# Fitting a nanobody to a bacterial PilZ domain-containing protein

A leucine on a surface loop stood out in the binding site of the target, a bacterial PilZ domain-containing protein. Together with nonpolar side chains on a nearby strand, it offered a hydrophobic patch bordered by acidic residues. The binder was a 124-residue nanobody, changed by one mutation at a time. Nothing was measured experimentally: all structures and binding effects were computational predictions.

Target sequence: MPEKRTIPRKKFDMYLRVLNDDTGEIFGHMVEVSNTGFRLETVGPQEVGKDFYLRIELTPDLGTMPFIVFIAQSRWCKMDVIQPNLYQVGFELVEMLPEDREVYMRIMEKYAAKT

Starting nanobody sequence: QVQLQESGGGLVQAGGSLRLSCTTSGRTLSNYVLSWFRQAPGEEREFVGAIVIYSGRTYYADSVKGRFTISRDNAKNTFYLQMNSLKTEDTAVYYCAAKRNPLNFRDSDRYDYWGQGTQVTVSS

Here is the predicted structure of the unmutated complex.
């Protein structure tokens, strides 16, 4: 008897880190993404209404350059309901070079199925 | 904590070529943009061109596009401005400059680090 295929298929598991561009340290990881903004999970709370200089390191499937750089403004910050040392932070994109925006749009296409 | 030093300025006839060099010392991070500006007497400092380090992309003012080329030698911590088909209106003091991120790279007020400048004089 063939086995039933009841296990959900995963196409890929995407874990995308976002780094502070000033320090190079991990700032958080991408949870949701759109063409105008994104949501991160961070360790510790983040100031709301603040501009952050951030970067995303790229794997070869996303682009030929090592990372993209952008400015994003925090719009809200909430403690995670499951893990209280983690925070969910919503961002609005403020500025990005045109070439880096093309890469961001490819990243968004990968994450669009999750949102 | 970045220091910049220009060299290669001088006198050249119109239609000629000249190559400027900018040597960087100190911590030059991959998120920096390196740029050339110029200033003629009595005028404001004008953007000439930039290279974004992490991507290698170059950008130019319309007035120099097609005549000037920026390149970089990572091994020597040096970037260059190759100026071809020079015109008398290219006469100025040329400055190299650096800033931490590439956004607003055309705005001279946004730059943290500057060289001392090198004179370029184009005679007719």
């Amino acid at each position: 008897m063939p086995e039933k295929r009841t296990i959900p298929r995963k196409k890929f598991d995407m874990y995308l880190r976002v780094l502070n561009d000033d320090t190079g340290e991990i700032f958080g990881h991408m949870v949701e993404v759109s063409n105008t903004g994104f949501r991160l999970e961070t360790v510790g709370p983040q100031e709301v209404g603040k501009d952050f200089y951030l970067r995303i390191e790229l794997t070869p499937d996303l682009g030929t350059m090592p990372f993209i750089v952008f400015i994003a403004q925090s719009r809200w910050c909430k403690m995670d309901v499951i893990q209280p040392n983690l925070y969910q932070v919503g961002f609005e994109l403020v500025e990005m070079l045109p070439e880096d925006r093309e890469v961001y749009m490819r990243i968004m296409e990968k994450y669009a199925a999750k949102t | 904590q970045v220091q910049l030093q220009e060299s290669g300025g001088g006198l050249v006839q119109a239609g000629g070529s000249l190559r400027l060099s900018c040597t960087t010392s100190g911590r030059t991070l991959s998120n920096y943009v390196l740029s050339w500006f110029r200033q003629a007497p009595g005028e404001e400092r004008e953007f000439v061109g930039a290279i974004v380090i992490y991507s290698g992309r170059t950008y130019y003012a319309d007035s120099v596009k097609g005549r000037f080329t920026i390149s970089r030698d990572n091994a020597k911590n040096t970037f260059y401005l190759q100026m071809n088909s020079l015109k008398t209106e290219d006469t100025a003091v040329y400055y190299c400059a650096a800033k931490r991120n590439p956004l607003n790279f055309r705005d001279s007020d946004r730059y943290d680090y500057w060289g001392q400048g090198t004179q370029v004089t184009v005679s007719s």

Residues were numbered sequentially along each chain, without an antibody numbering scheme. In the starting model, that leucine, target Leu97, met Pro102, Leu103 and Phe105 of the binder's third complementarity-determining region (CDR3). CDR2 lay against target Met65, Pro66, Phe67 and Val69 and reached the helical residues Glu99 and Asp100, while CDR1 touched target Asp21 and Phe67. Each candidate was made from, and compared with, the best design so far, called the current lead.

## 1. p.Arg57Tyr

Once p.Arg57Tyr was introduced into CDR2, binding was expected to increase relative to the starting design. The arginine had rested against target Met65 and Glu99 and formed a salt bridge with Asp100, whereas the tyrosine kept only the Glu99 contact. Exposed salt bridges often contribute little, and a rigid ring may have suited this spot better than a flexible chain, although the contacts alone did not explain the gain. This candidate became the current lead.

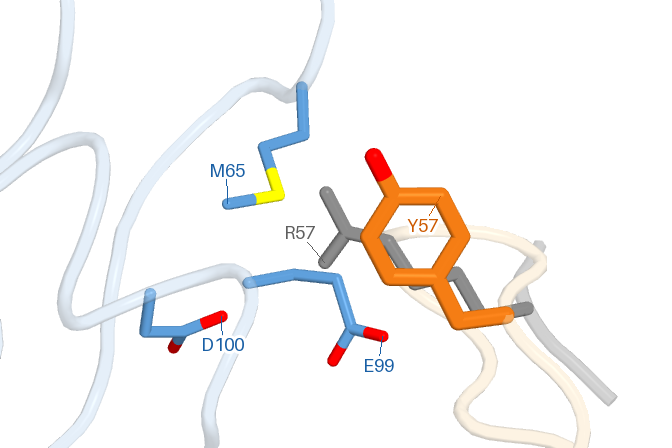
Binder p.Arg57Tyr, with the old side chain in gray, the new one in orange, and target Met65, Glu99 and Asp100 in blue. Each close-up shows one of several predicted models, with close polar atoms joined by dashes; the discussion ignores those that don't recur across predictions.

## 2. p.Asn101Met

The CDR3 mutation p.Asn101Met made predicted binding far weaker. In the current lead, the asparagine hydrogen-bonded to target Asp21 and lay against Tyr53. With methionine, the nanobody could not be placed reliably on the target. A longer side chain unable to donate a hydrogen bond was plausibly a poor partner for the aspartate, and the asparagine stayed.

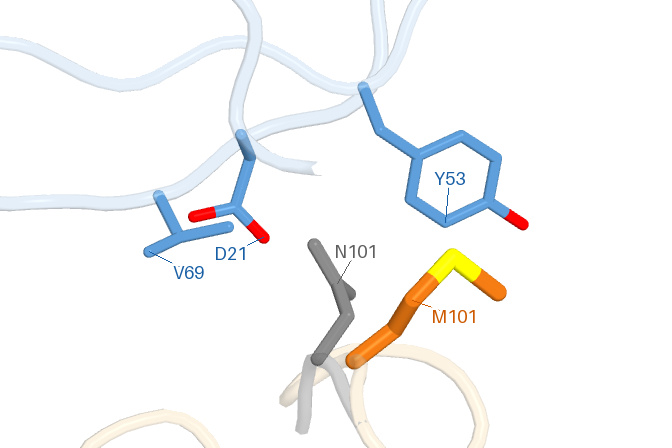
Binder p.Asn101Met overlaid on the earlier design's pose, with target Asp21, Tyr53 and Val69.

## 3. p.Val33Ala

In the predictions, the p.Val33Ala candidate seemed to bind more strongly than the current lead. Neither valine nor alanine at this CDR1 position touched the target consistently, so direct contacts offered no explanation. The smaller side chain may have let the neighboring binder loops settle more favorably. The mutation was carried forward alongside p.Arg57Tyr.

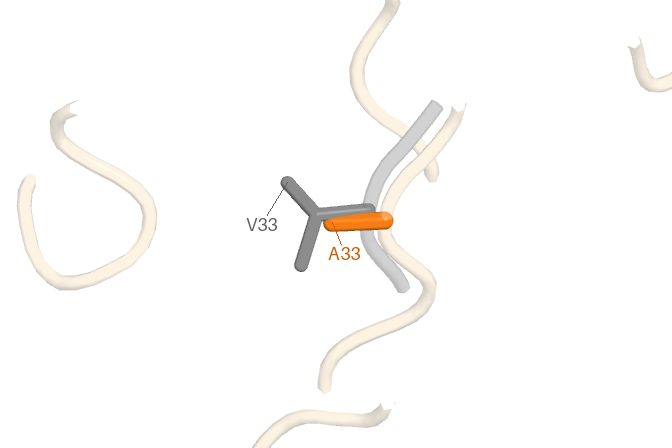
Binder p.Val33Ala, with no target residue close enough to be drawn.

## 4. p.Val52Leu

With p.Val52Leu in CDR2, modelled binding weakened sharply. Both side chains only grazed target Leu97, but the nanobody shifted on the target. Binder Asn31 lost its hydrogen bond to target Asp21, and binder Leu103 lost contact with target Met96. The longer, differently branched leucine probably disturbed the seating of the loops, with effects well beyond its own position. Valine was retained.

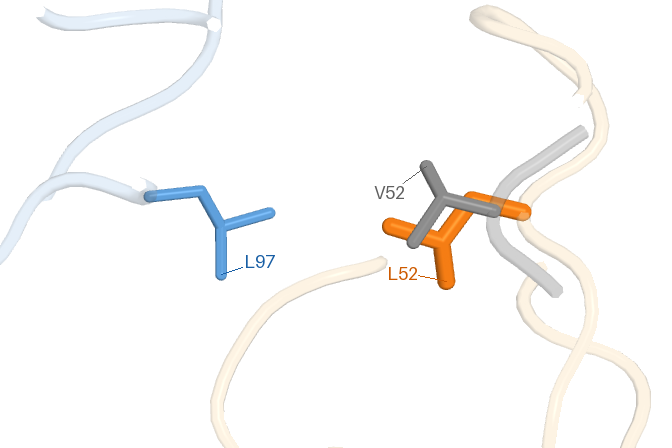
Binder p.Val52Leu beside target Leu97.

## 5. p.Tyr54Ile

The predicted effect of p.Tyr54Ile was much weaker binding. This CDR2 tyrosine had spread across target Met65, Pro66, Phe67 and Val69 while hydrogen-bonding to Asp100. The isoleucine candidate yielded no dependable model of the complex. Although hydrophobic, isoleucine has neither a flat ring nor a hydroxyl, and it presumably could not serve a surface that combined nonpolar groups with a carboxylate. The current lead was unchanged.

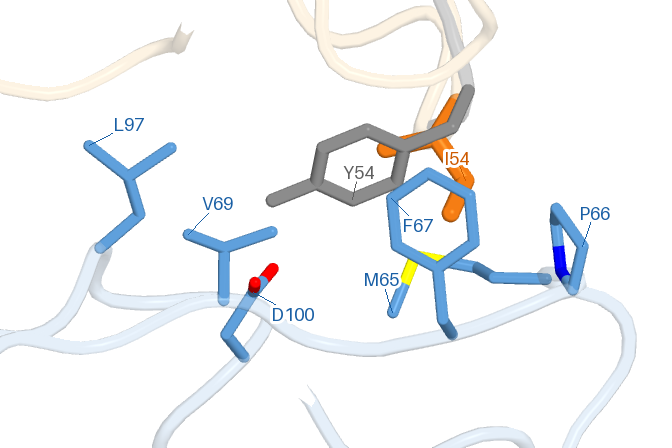
Binder p.Tyr54Ile overlaid on the earlier design's pose, with target Met65, Pro66, Phe67, Val69, Leu97 and Asp100.

## 6. p.Phe105Lys

For p.Phe105Lys in CDR3, computed binding went down steeply. The phenylalanine had leaned on target Leu97, and with lysine the bound arrangement became uncertain. Placing a charge against a leucine costs hydration and offers no compensating partner, which may have accounted for the loss. Phenylalanine was kept.

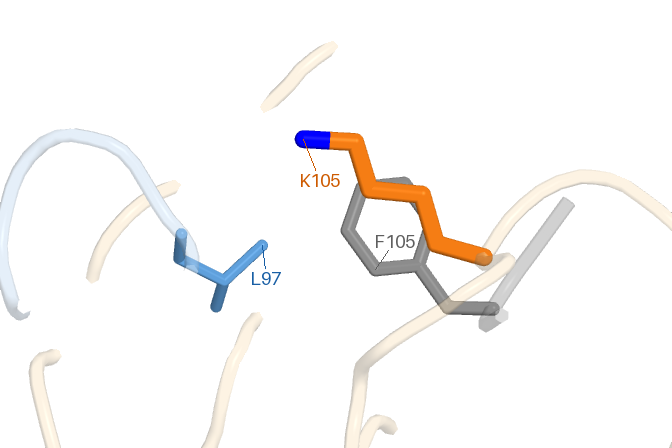
Binder p.Phe105Lys beside target Leu97.

## 7. p.Leu103Val

Once p.Leu103Val was made in CDR3, binding was expected to fall far below that of the current lead. The leucine had nestled among target Val69, Phe70, Ile71, Glu95, Met96 and Leu97. Valine, shorter by one carbon, reached only Ile71 and Glu95 of that group. It apparently left much of the hydrophobic patch uncovered, and the candidate was set aside.

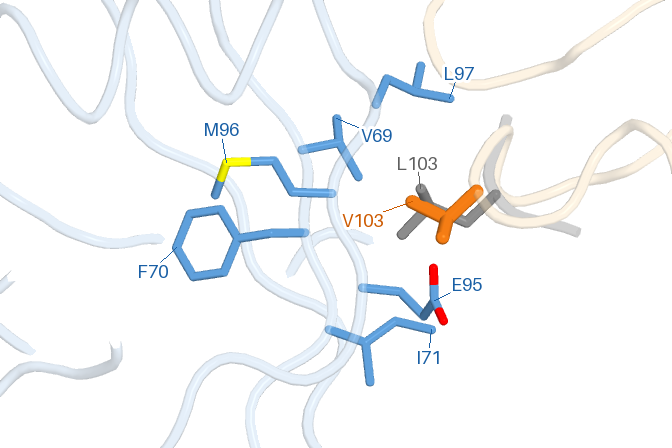
Binder p.Leu103Val with target Val69, Phe70, Ile71, Glu95, Met96 and Leu97.

## 8. p.Asn101Leu

The mutation p.Asn101Leu made modelled binding much weaker. Leucine still touched target Asp21 and Tyr53 but could not reproduce the asparagine's hydrogen bond to the aspartate. Elsewhere, binder Leu103 lost contact with target Val69, while binder Val52 gained contact with target Leu97 and binder Arg100 formed a salt bridge with target Asp22.

Those gains evidently did not compensate. Since methionine had also fared poorly, this CDR3 position appeared to prefer a compact polar amide, and asparagine remained.

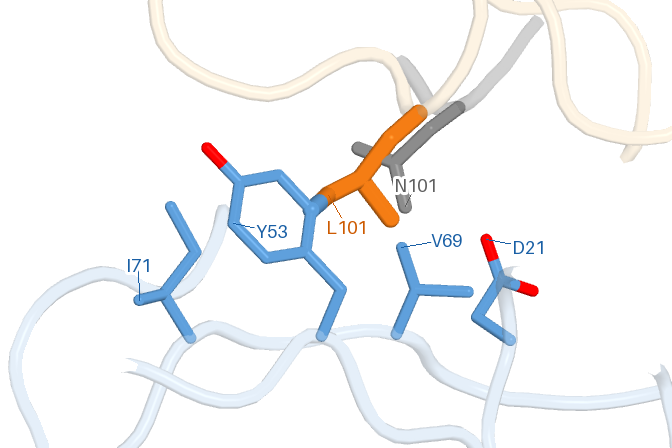
Binder p.Asn101Leu with target Asp21, Tyr53, Val69 and Ile71.

## 9. p.Asn31His

As modelled, the p.Asn31His candidate seemed to bind less strongly than the current lead. The CDR1 asparagine had hydrogen-bonded to target Asp21 and touched Phe67. Histidine touched both but made no hydrogen bond, perhaps because its ring could not present a donor at a suitable angle. A new hydrogen bond between binder Asn104 and target Glu95 apparently did not make up the difference, and the mutation was dropped.

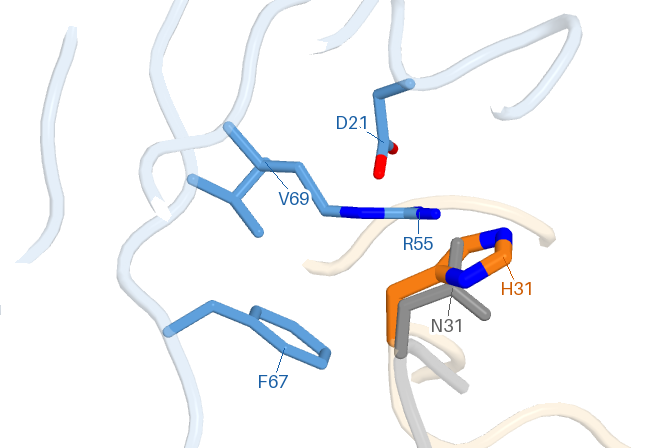
Binder p.Asn31His with target Asp21, Arg55, Phe67 and Val69.

## 10. p.Tyr59Phe

With p.Tyr59Phe in CDR2, predicted binding weakened greatly. Both rings lay against target Glu99, but only tyrosine hydrogen-bonded to it. Because the mutation removed just the hydroxyl, the comparison pointed to that bond as an important part of the interface. The tyrosine stayed.

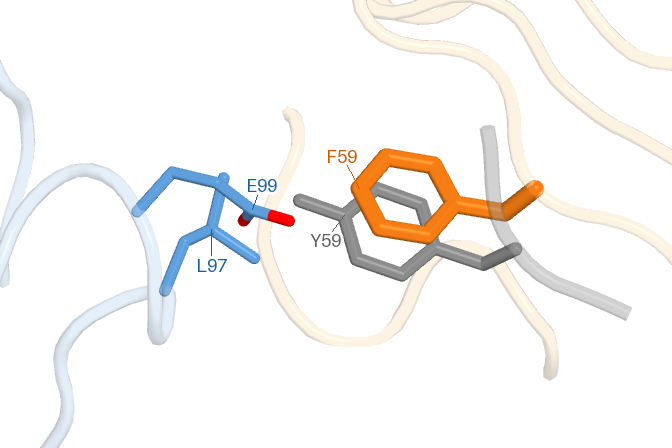
Binder p.Tyr59Phe with target Leu97 and Glu99.

## 11. p.Tyr57Phe

The expected effect of p.Tyr57Phe was neither stronger nor weaker binding. Phenylalanine rested on target Glu99 just as tyrosine had. Unlike the hydroxyl of binder Tyr59, this one had made no hydrogen bond to the target, so the ring alone seemed sufficient. The current lead kept Tyr57.

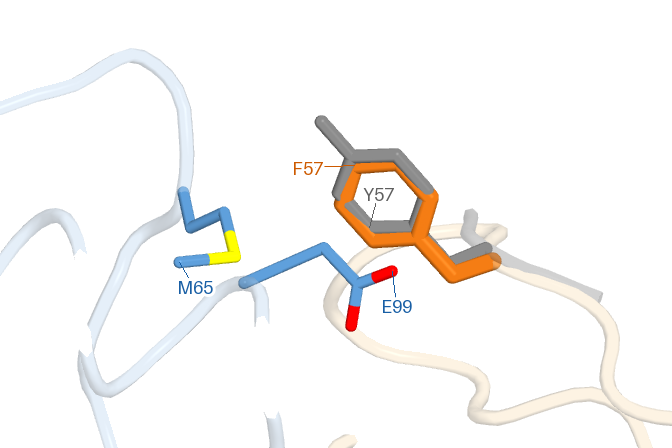
Binder p.Tyr57Phe with target Met65 and Glu99.

## 12. p.Asn104Tyr

For p.Asn104Tyr in CDR3, computed binding went up. The asparagine had merely brushed target Tyr53, Ile71 and Glu95, whereas tyrosine settled against Ile71 and Glu95. Its broad ring probably covered the isoleucine and the nonpolar stem of the glutamate, extending the surface buried by neighboring binder Leu103. This candidate became the current lead.

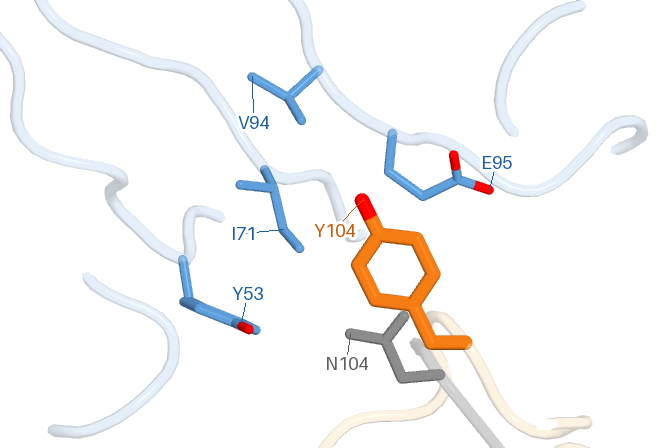
Binder p.Asn104Tyr with target Tyr53, Ile71, Val94 and Glu95.

## 13. p.Ser30Asp

Once p.Ser30Asp was introduced into CDR1, binding was expected to stay level with the current lead. Serine and aspartate both touched target Phe67, and the added charge formed no salt bridge. The position seemed to tolerate either small polar residue, and serine was retained.

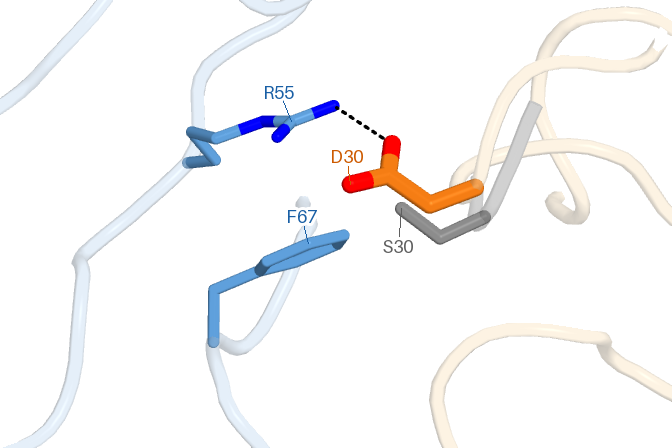
Binder p.Ser30Asp with target Arg55 and Phe67.

## 14. p.Arg100His

The CDR3 mutation p.Arg100His made no appreciable difference to predicted binding. The arginine had formed a salt bridge with target Asp22 in the starting design but had no persistent target contact in the current lead. Histidine touched that aspartate without evident benefit and was not adopted.

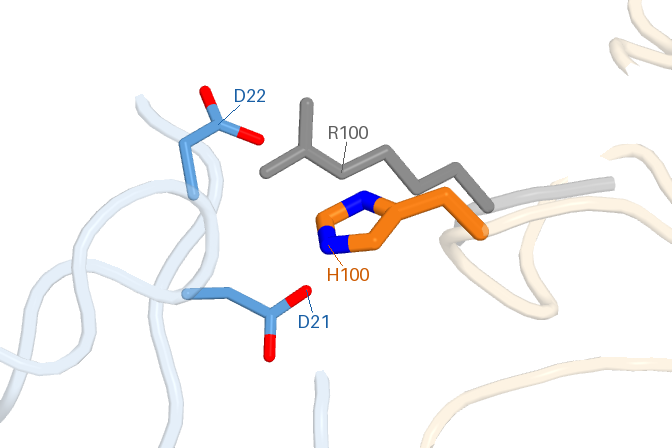
Binder p.Arg100His with target Asp21 and Asp22.

## 15. p.Arg100Gly

In the predictions, the p.Arg100Gly candidate seemed to bind about as strongly as the current lead. Neither residue held a lasting contact with the target. Since the side chain could be exchanged for histidine or removed altogether, it probably contributed little to the interface. The current lead was unchanged.

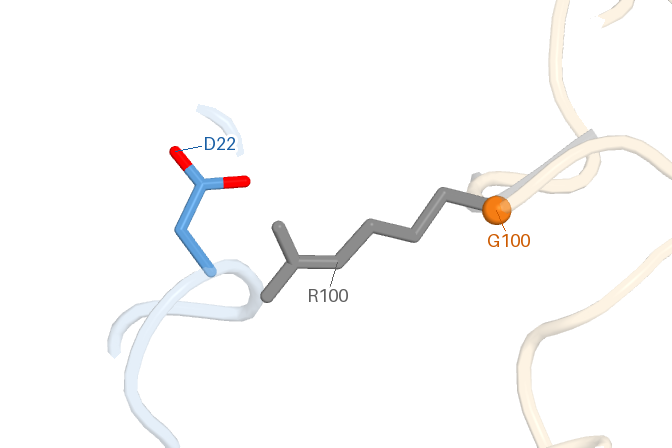
Binder p.Arg100Gly with target Asp22.

## 16. p.Tyr54Trp

With p.Tyr54Trp in CDR2, modelled binding weakened severely. Tyrosine had fitted against target Met65, Pro66, Phe67 and Val69 and hydrogen-bonded to Asp100, but no trustworthy placement emerged for the tryptophan candidate. Together with the isoleucine result, this suggested that neither hydrophobicity nor aromaticity was enough, and that tyrosine's particular shape, its hydroxyl or both mattered. It was retained.

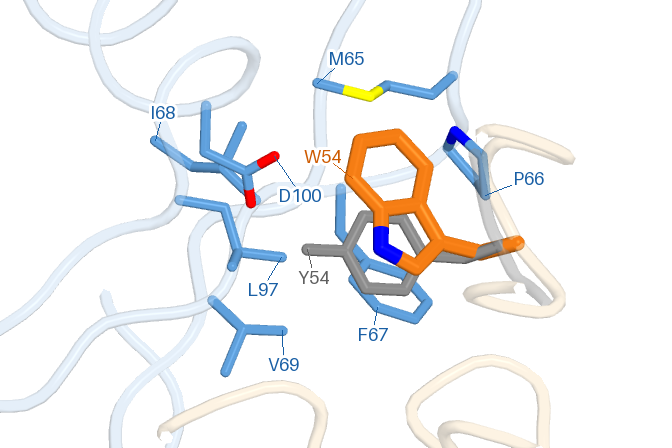
Binder p.Tyr54Trp overlaid on the earlier design's pose, with target Met65, Pro66, Phe67, Ile68, Val69, Leu97 and Asp100.

## 17. p.Leu103Phe

The computed effect of p.Leu103Phe was that binding became neither stronger nor weaker. Phenylalanine preserved the contacts with target Val69, Phe70, Ile71 and Glu95, gave up Met96 and Leu97, and reached Tyr53. Binder Ser55 gained contact with target Met65, while binder Asn101 lost its hydrogen bond to target Asp21, so that bond was not indispensable in every setting.

Unlike valine, phenylalanine was presumably large enough to cover the patch, and its gains and losses roughly balanced. The current lead kept leucine.

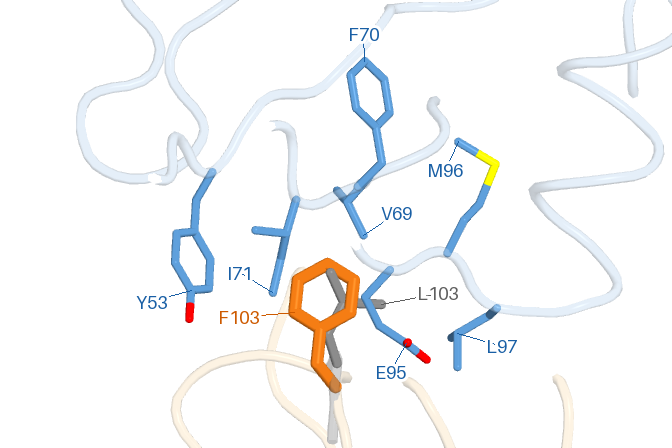
Binder p.Leu103Phe with target Tyr53, Val69, Phe70, Ile71, Glu95, Met96 and Leu97.

## 18. p.Tyr104Glu

For p.Tyr104Glu in CDR3, predicted binding went down sharply. The tyrosine's packing against target Ile71 and Glu95 gave way to a hydrogen bond with target Tyr53 and a backbone hydrogen bond with Glu95, and binder Val52 gained contact with target Leu97. However, the new carboxylate sat close to that of target Glu95. Repulsion and the loss of the ring probably outweighed the added bonds, and tyrosine stayed.

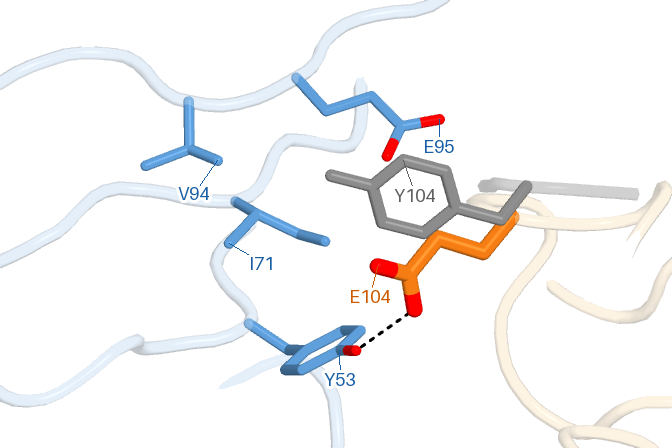
Binder p.Tyr104Glu with target Tyr53, Ile71, Val94 and Glu95.

## The resulting design

The best design overall was candidate 12, which carried p.Val33Ala, p.Arg57Tyr and p.Asn104Tyr. It was predicted to bind far more strongly than the starting nanobody, and its interface was modelled with confidence.

Final nanobody sequence: QVQLQESGGGLVQAGGSLRLSCTTSGRTLSNYALSWFRQAPGEEREFVGAIVIYSGYTYYADSVKGRFTISRDNAKNTFYLQMNSLKTEDTAVYYCAAKRNPLYFRDSDRYDYWGQGTQVTVSS

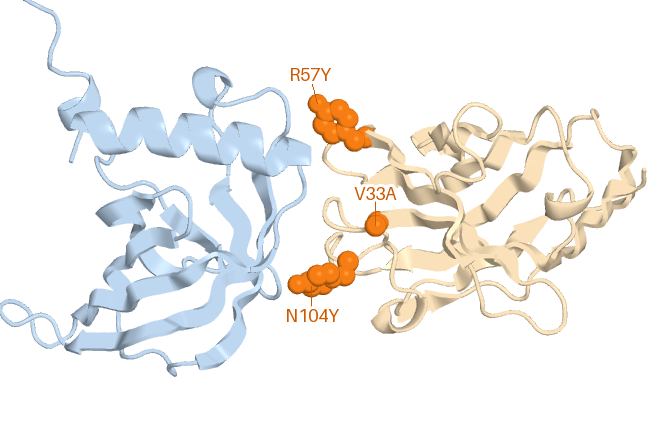
The whole final complex, with the target in pale blue, the binder in pale orange and the side chains that differed from the start as orange spheres.

## What the target asked of a binder

Over the target's Val69, Ile71 and Leu97 patch, the predictions favored substantial hydrophobic side chains in CDR3: leucine or phenylalanine at binder position 103, tyrosine at 104 and phenylalanine at 105. Binder Pro102 also lay on this patch but was never varied.

Along the acidic border, they favored neutral hydrogen-bond donors. Binder Asn31 and Asn101 paired with target Asp21, binder Tyr59 with target Glu99, and binder Tyr54 with target Asp100 while also covering the surface around target Phe67. Binder position 57 did better with an aromatic ring than with arginine, and needed no hydroxyl. Where direct contact was faint or absent, the smaller option was preferred, namely alanine at binder position 33 and valine at 52. Binder positions 30 and 100 tolerated the changes tried.

The predictions argued against shortening binder Leu103, enlarging Val52, replacing Tyr54, removing the hydroxyl of Tyr59, or giving up the amides of Asn31 and Asn101. They also disfavored exchanging the CDR3 rings for charges, whether a lysine beside target Leu97 or a glutamate beside target Glu95.